Biochemist: The target is a DUF2384 domain-containing protein from Alphaproteobacteria.

Target sequence: MQRAVVSLGTRWELTDDEMAVLLGGVSVRTYARWKVGQLGRAGIDTAARMSNLMGIHKALRLLFKDAARGYGWIKRENTTFGGKTALDVMLGGQLTDLMRVRSYLDTVRGAW

Starting binder: SKEFEELIQKYAQIVFDEAIYPDDDFADLNVLLEEAVKNYPNPDELSERVWETVFLMMEADWEAQQ

In silico complex, binder last:
């Protein structure tokens, strides 16, 4: 999943620092190596974070017909997050921060 | 190689077909993929190329809906 997550970070236009925060136990230098195809083993927590990032991407694909609006959504101010963006929530640095954004998107998509 | 690229496309199609269902968990799909490719040469690279291809397929499918 490392290659897919690198592609997603590019589409979301995130910095290496931001991606390192989202991935947890991955340094900025390690993420930069991923971007040039120098992949390593991801720990269990980082693997769970990658799965949640892909889940957020999938949820946005299901919600938005326009891909540009879907990729841009994480940077939109949102009253549900107290005027913060979903990206601001995700940058909280915890796996549960990613799960919170994913859960919100699942709720918006359906009656859950 | 040509054979390696064919394997990438084969498994990317299988994973993509499962990934489009709303309830599928990417962690579960990754476990199944890693098990399926473990006996090929360079299974970690094959798995990563499959996931990259799945991402591109999801994006292309998304753009085709517009």
């Amino acid at each position: 999943m490392q290659r897919a997550v690198v592609s997603l970070g590019t589409r979301w236009e995130l910095t290496d620092d931001e991606m390192a925060v989202l991935l947890g136990g991955v340094s900025v230098r390690t993420y930069a190596r991923w971007k040039v195809g120098q992949l390593g083993r991801a720990g269990i927590d980082t693997a769970a974070r990658m799965s949640n990032l892909m889940g957020i991407h999938k949820a946005l694909r299901l919600l938005f017909k326009d891909a540009a609006r879907g990729y841009g959504w994480i940077k939109r101010e949102n009253t549900t997050f107290g005027g913060k963006t979903a990206l601001d929530v995700m940058l909280g640095g915890q796996l549960t921060d990613l799960m919170r954004v994913r859960s919100y998107l699942d709720t918006v998509r359906g009656a859950w | 190689s040509k054979e390696f690229e064919e394997l990438i496309q084969k498994y990317a199609q299988i994973v993509f077909d499962e990934a489009i269902y709303p309830d599928d968990d990417f962690a579960d799909l990754n476990v199944l993929l890693e098990e399926a490719v473990k006996n090929y040469p360079n299974p970690d690279e094959l798995s990563e190329r499959v996931w990259e291809t799945v991402f591109l397929m999801m994006e292309a499918d998304w753009e085709a809906q517009q």

All structures and binding outcomes here are computational predictions, not measurements.

Does Met58→Arg give the binder better affinity than the starting design, our first parent?

Structural biologist: No, predicted affinity is poorer. Met58, on the binder's third helix, lies against the target's His57, Lys58 and Arg61. With arginine, no reliable pose emerges, plausibly because this basic patch repels another positive charge.

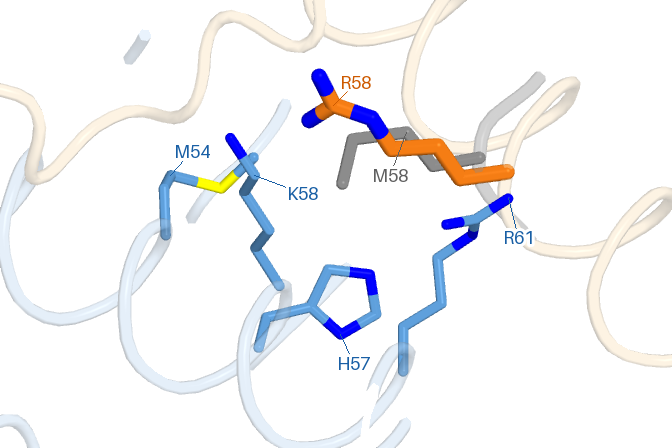
Met58→Arg laid onto the parent's pose, with the old side chain gray, the new one orange, and target Met54, His57, Lys58 and Arg61 blue. Here and below, any dashes link polar atoms that lie close in one sampled model; only those that persist from model to model count as bonds in the text.

Biochemist: After Glu59→Gln, does the binder attach better?

Structural biologist: No, it is predicted to attach less well. Glu59 forms a salt bridge with target Arg11 and a hydrogen bond with target Tyr71. Glutamine is similar in size but neutral, and the variant's placement is uncertain, suggesting that the charge matters.

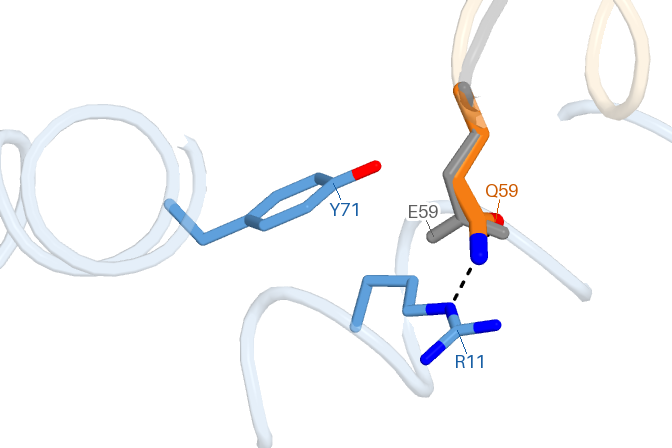
Glu59→Gln beside target Arg11 and Tyr71.

Biochemist: Should the Pro22→Tyr variant bind worse than the parent?

Structural biologist: No, it is expected to bind far better, and becomes the parent. Proline, in the first helix, only grazes target Lys58, Leu62 and Arg109, and tyrosine makes no lasting contact. However, binder Ile20 now meets target Lys58, and binder Asp23 forms salt bridges with target Lys58 and Arg109. Removing proline may let the adjoining loop settle differently, outweighing losses such as binder Glu45's bridge to target Arg3.

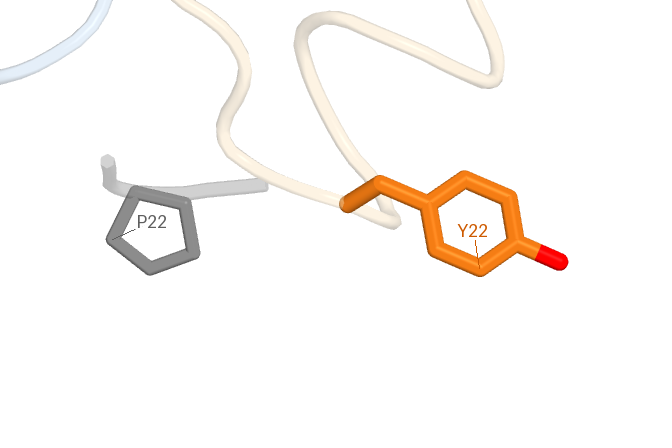
Pro22→Tyr, with the old binder laid onto the new pose and no target residue close enough to draw.

Biochemist: Does Arg49→Glu reduce affinity?

Structural biologist: Yes, computed affinity drops sharply. Arg49, on the third helix, just brushes target Arg3, and the variant has no dependable pose. An acid near arginine looks attractive, so the contacts don't explain this.

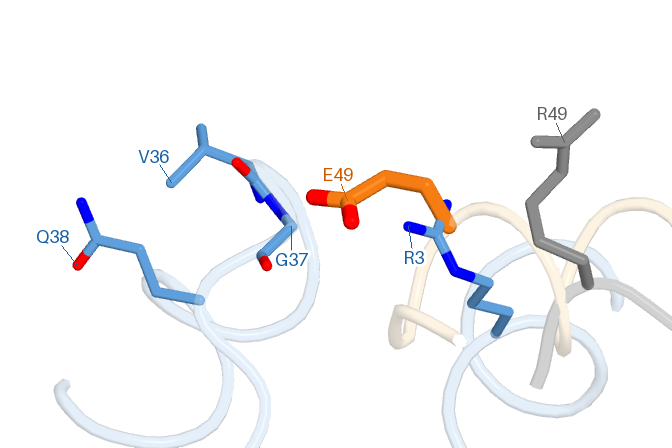
Arg49→Glu on the parent's pose, near target Arg3, Val36, Gly37 and Gln38.

Biochemist: Does Asp24→Glu + Arg49→Tyr improve affinity?

Structural biologist: Yes, predicted affinity improves, and both changes are kept. Binder loop position 24 retains its backbone hydrogen bond to target Lys58, while Tyr49 rests against target Arg3. Replacing a like charge with an aromatic ring may help, but neither change is tested alone.

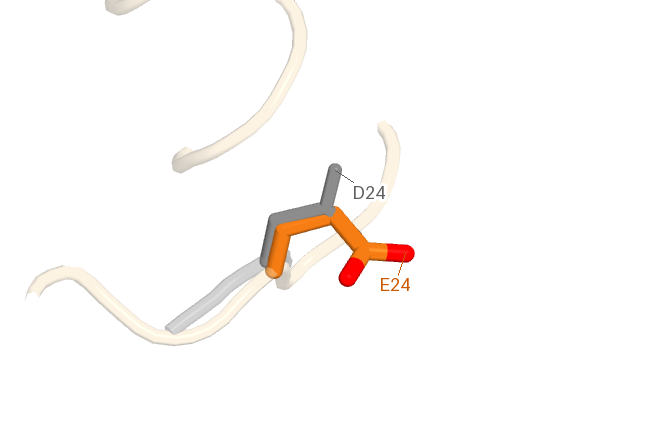
Asp24→Glu, with no target residue near enough to show.

Biochemist: Does the binder hold on better with Asp25→Leu?

Structural biologist: No, its modelled hold is far weaker. Asp25, in the same loop, pairs with target Arg102, whereas leucine finds no stable partner. Losing that salt bridge is the likely cost.

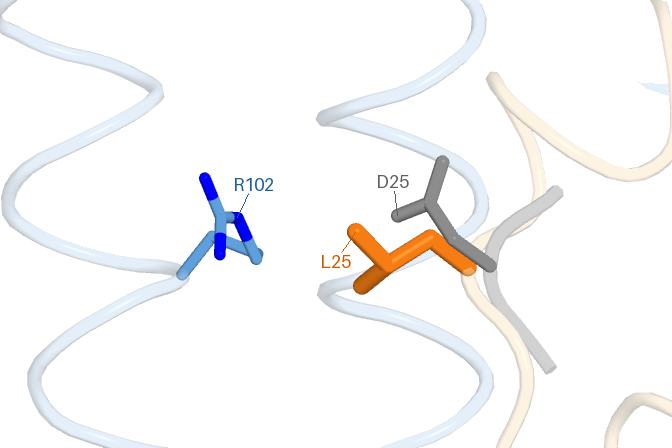
Asp25→Leu beside target Arg102.

Biochemist: Should Ile20→Glu + Glu59→Gln bind worse than the parent?

Structural biologist: Yes, far worse by prediction. Binder position 20 trades packing against target Lys58 for a salt bridge with target Arg61. Gln59 hydrogen-bonds to target Arg11, but loses the salt bridge there and the bond to target Tyr71. Binder Asp25 also loses target Arg102. The blame can't be divided, though Glu59→Gln was unfavorable alone.

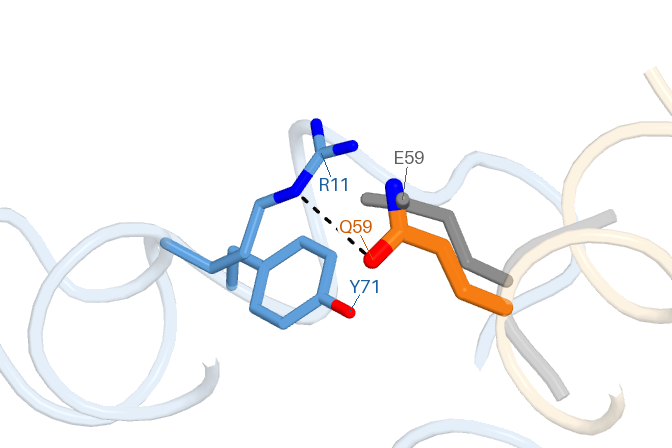
Glu59→Gln in the double variant, with target Arg11 and Tyr71.

Biochemist: Does Glu48→Phe lower affinity?

Structural biologist: Yes, predicted affinity falls. Glu48, on the third helix, hydrogen-bonds to the backbone of target Met1, Gln2 and Arg3. Phenylalanine touches target Arg3, Gly37 and Leu39, but that packing apparently cannot replace the hydrogen bonds.

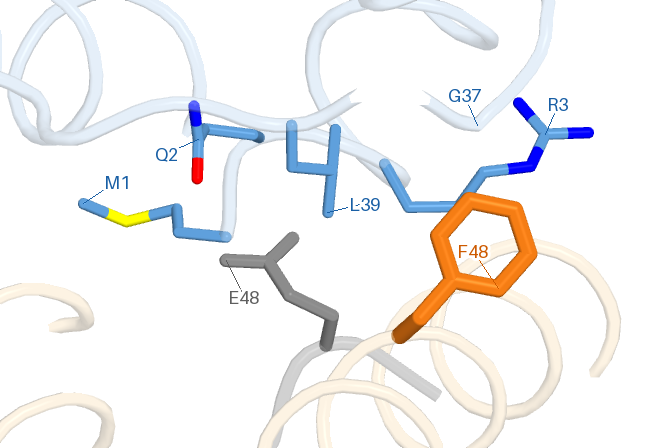
Glu48→Phe among target Met1, Gln2, Arg3, Gly37 and Leu39.

Biochemist: Does Asn30→Ser give better affinity than the parent has?

Structural biologist: Yes, computed affinity is better, and this becomes the parent. Asn30, on the second helix, leans on target Met1, which the smaller serine hardly reaches. No new contact accounts for the gain.

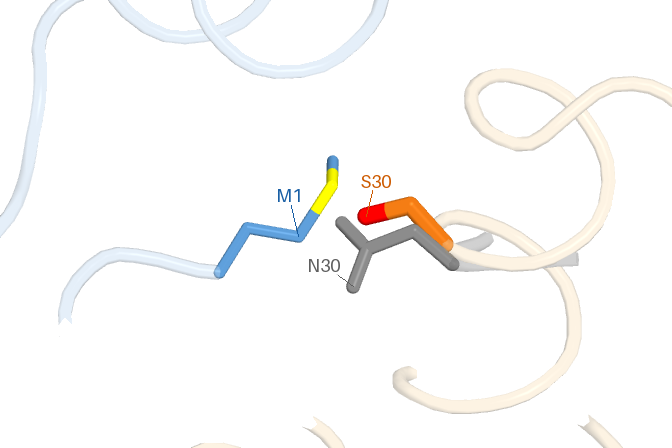
Asn30→Ser near target Met1.

Biochemist: After Ile8→Val, does the binder attach better?

Structural biologist: No, it is predicted to attach about as before, so the parent stays. Neither side chain at this first-helix position has a persistent target contact.

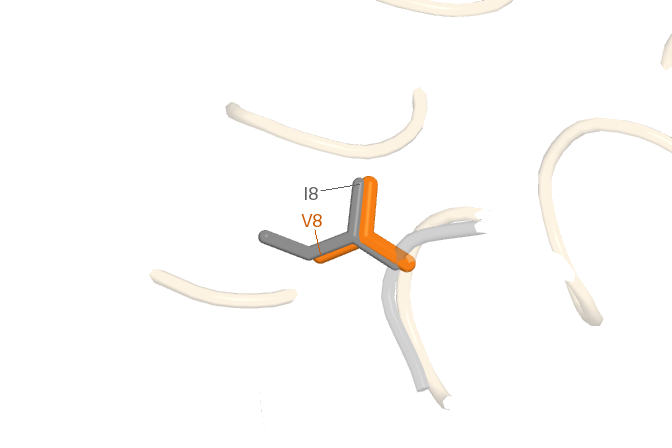
Ile8→Val, with no target residue within drawing range.

Biochemist: Should we expect worse binding from Glu52→Tyr?

Structural biologist: Yes, modelled binding is worse. Both residues lie against target Arg3 from the third helix, but only glutamate forms a salt bridge. That arginine also loses packing from binder Glu48 and a hydrogen bond from binder Tyr49, so Glu52 may help position it.

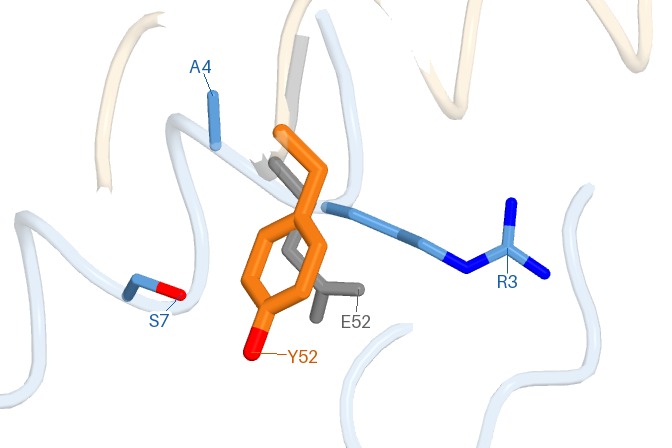
Glu52→Tyr beside target Arg3, Ala4 and Ser7.

Biochemist: Does Asp44→Glu reduce affinity?

Structural biologist: No, predicted affinity holds about steady, and the change is not kept. Either acid on the third helix forms a salt bridge with target Arg41, so the extra length seems unimportant.

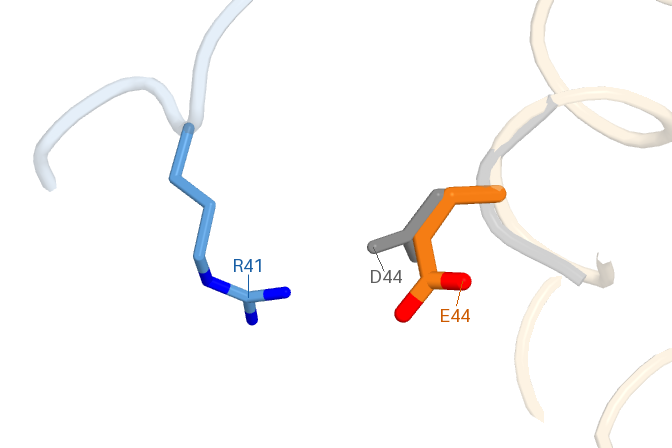
Asp44→Glu beside target Arg41.

Biochemist: Does Asp23→Ile improve on the parent's affinity?

Structural biologist: No, computed affinity is far poorer. Asp23's salt bridges with target Lys58 and Arg109 give way to a backbone hydrogen bond with that lysine. Binder Glu24 takes over the bridges, but binder Ile20 loses target Lys58 and binder Asp25 loses target Arg102. The rearranged loop appears to be a poor substitute.

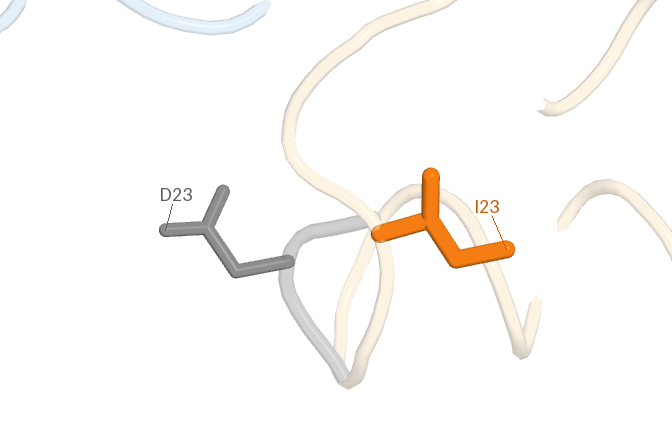
Asp23→Ile, with the old binder laid onto the new pose and no target residue close enough to show.

Biochemist: With Tyr49→Glu + Met58→Phe, does the binder attach better?

Structural biologist: No, predicted attachment is much weaker. In the parent, Tyr49 packs against and hydrogen-bonds to target Arg3, while Met58 meets target His57 and Lys58. The variant cannot be placed reliably. Glutamate at 49 fared badly earlier, so phenylalanine may not be to blame.

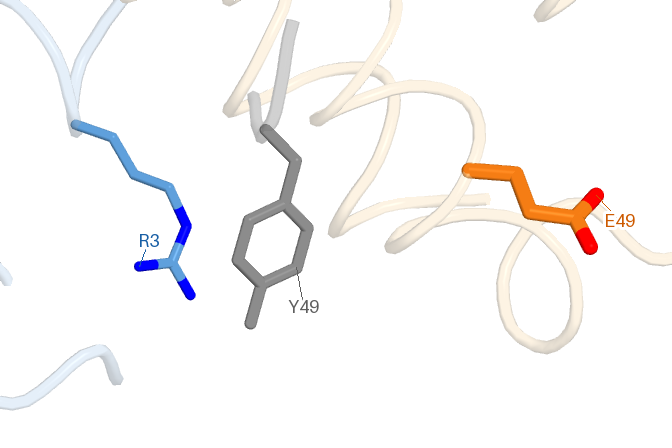
Tyr49→Glu laid onto the parent's pose, beside target Arg3.

Biochemist: Should the Met57→Ile variant bind worse?

Structural biologist: No, it is expected to bind better, and becomes the parent. Neither residue at this third-helix position steadily touches the target. Binder Ile20 gains target Leu62, and binder Met58 exchanges target Lys58 for Arg61, so the benefit may come indirectly through helix packing.

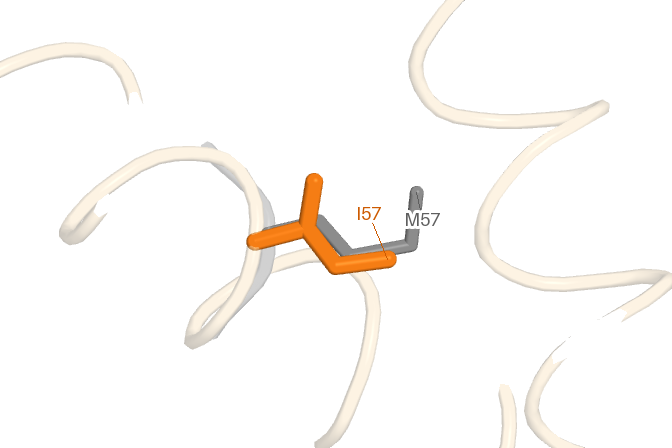
Met57→Ile, with no target residue near enough to draw.

Biochemist: Does Trp62→Val reduce affinity?

Structural biologist: Yes, predicted affinity falls steeply. From the third helix, tryptophan spans target His57, Leu60, Arg61, Ala67, Gly70 and Tyr71, and hydrogen-bonds to the backbone of target Phe64. Valine reaches only target Arg61, probably leaving this pocket unfilled.

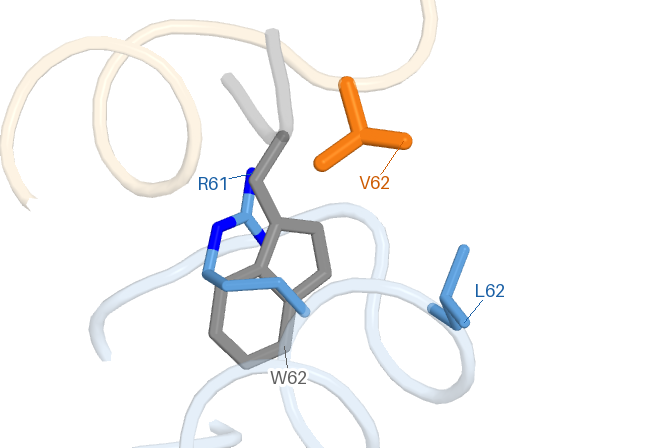
Trp62→Val near target Arg61 and Leu62, with the old binder laid onto the new pose.

Biochemist: Which design is best overall?

Structural biologist: The one carrying Pro22→Tyr + Asp24→Glu + Asn30→Ser + Arg49→Tyr + Met57→Ile. It is predicted to bind far better than the start, with a confidently modelled interface.

Its sequence: SKEFEELIQKYAQIVFDEAIYYDEDFADLSVLLEEAVKNYPNPDELSEYVWETVFLIMEADWEAQQ

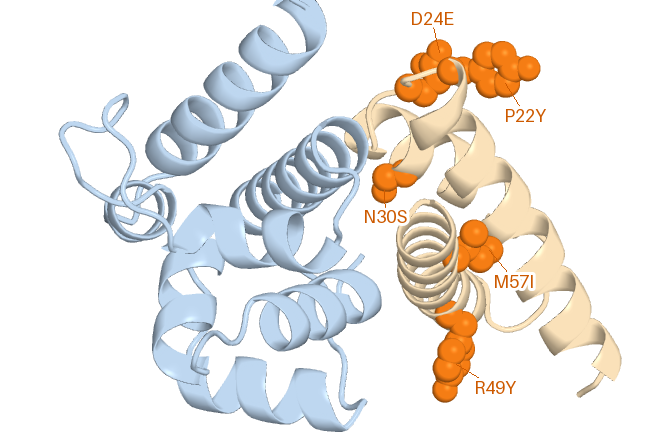
The whole final complex, with the target pale blue, the binder pale orange and the changed side chains as orange spheres.

Biochemist: What does this target want from a binder?

Structural biologist: The predictions favor acids facing its basic side chains: binder Asp23 at target Lys58 and Arg109, Asp25 at target Arg102, Glu52 at target Arg3, and Glu59 at target Arg11. They also favor binder Glu48 for hydrogen bonding to the backbone at the start of the target chain.

For packing, they favor the large ring of binder Trp62, and methionine over arginine at 58. Binder Phe26, Trp51 and Phe55 also pack against the target, and binder Asp61 pairs with target Arg61, though no step tests them. Tyrosine at binder position 49 is favored together with Glu24. The binder's Tyr22, Ser30 and Ile57 are preferred despite little or no target contact, so positions beside the interface deserve attention too.

The predictions argue against replacing those key acids with neutral residues, shrinking Trp62, or putting a positive charge at 58. Nor is added acid automatically helpful: every variant with glutamate at binder position 20 or 49 fares far worse, although only Arg49→Glu isolates that change.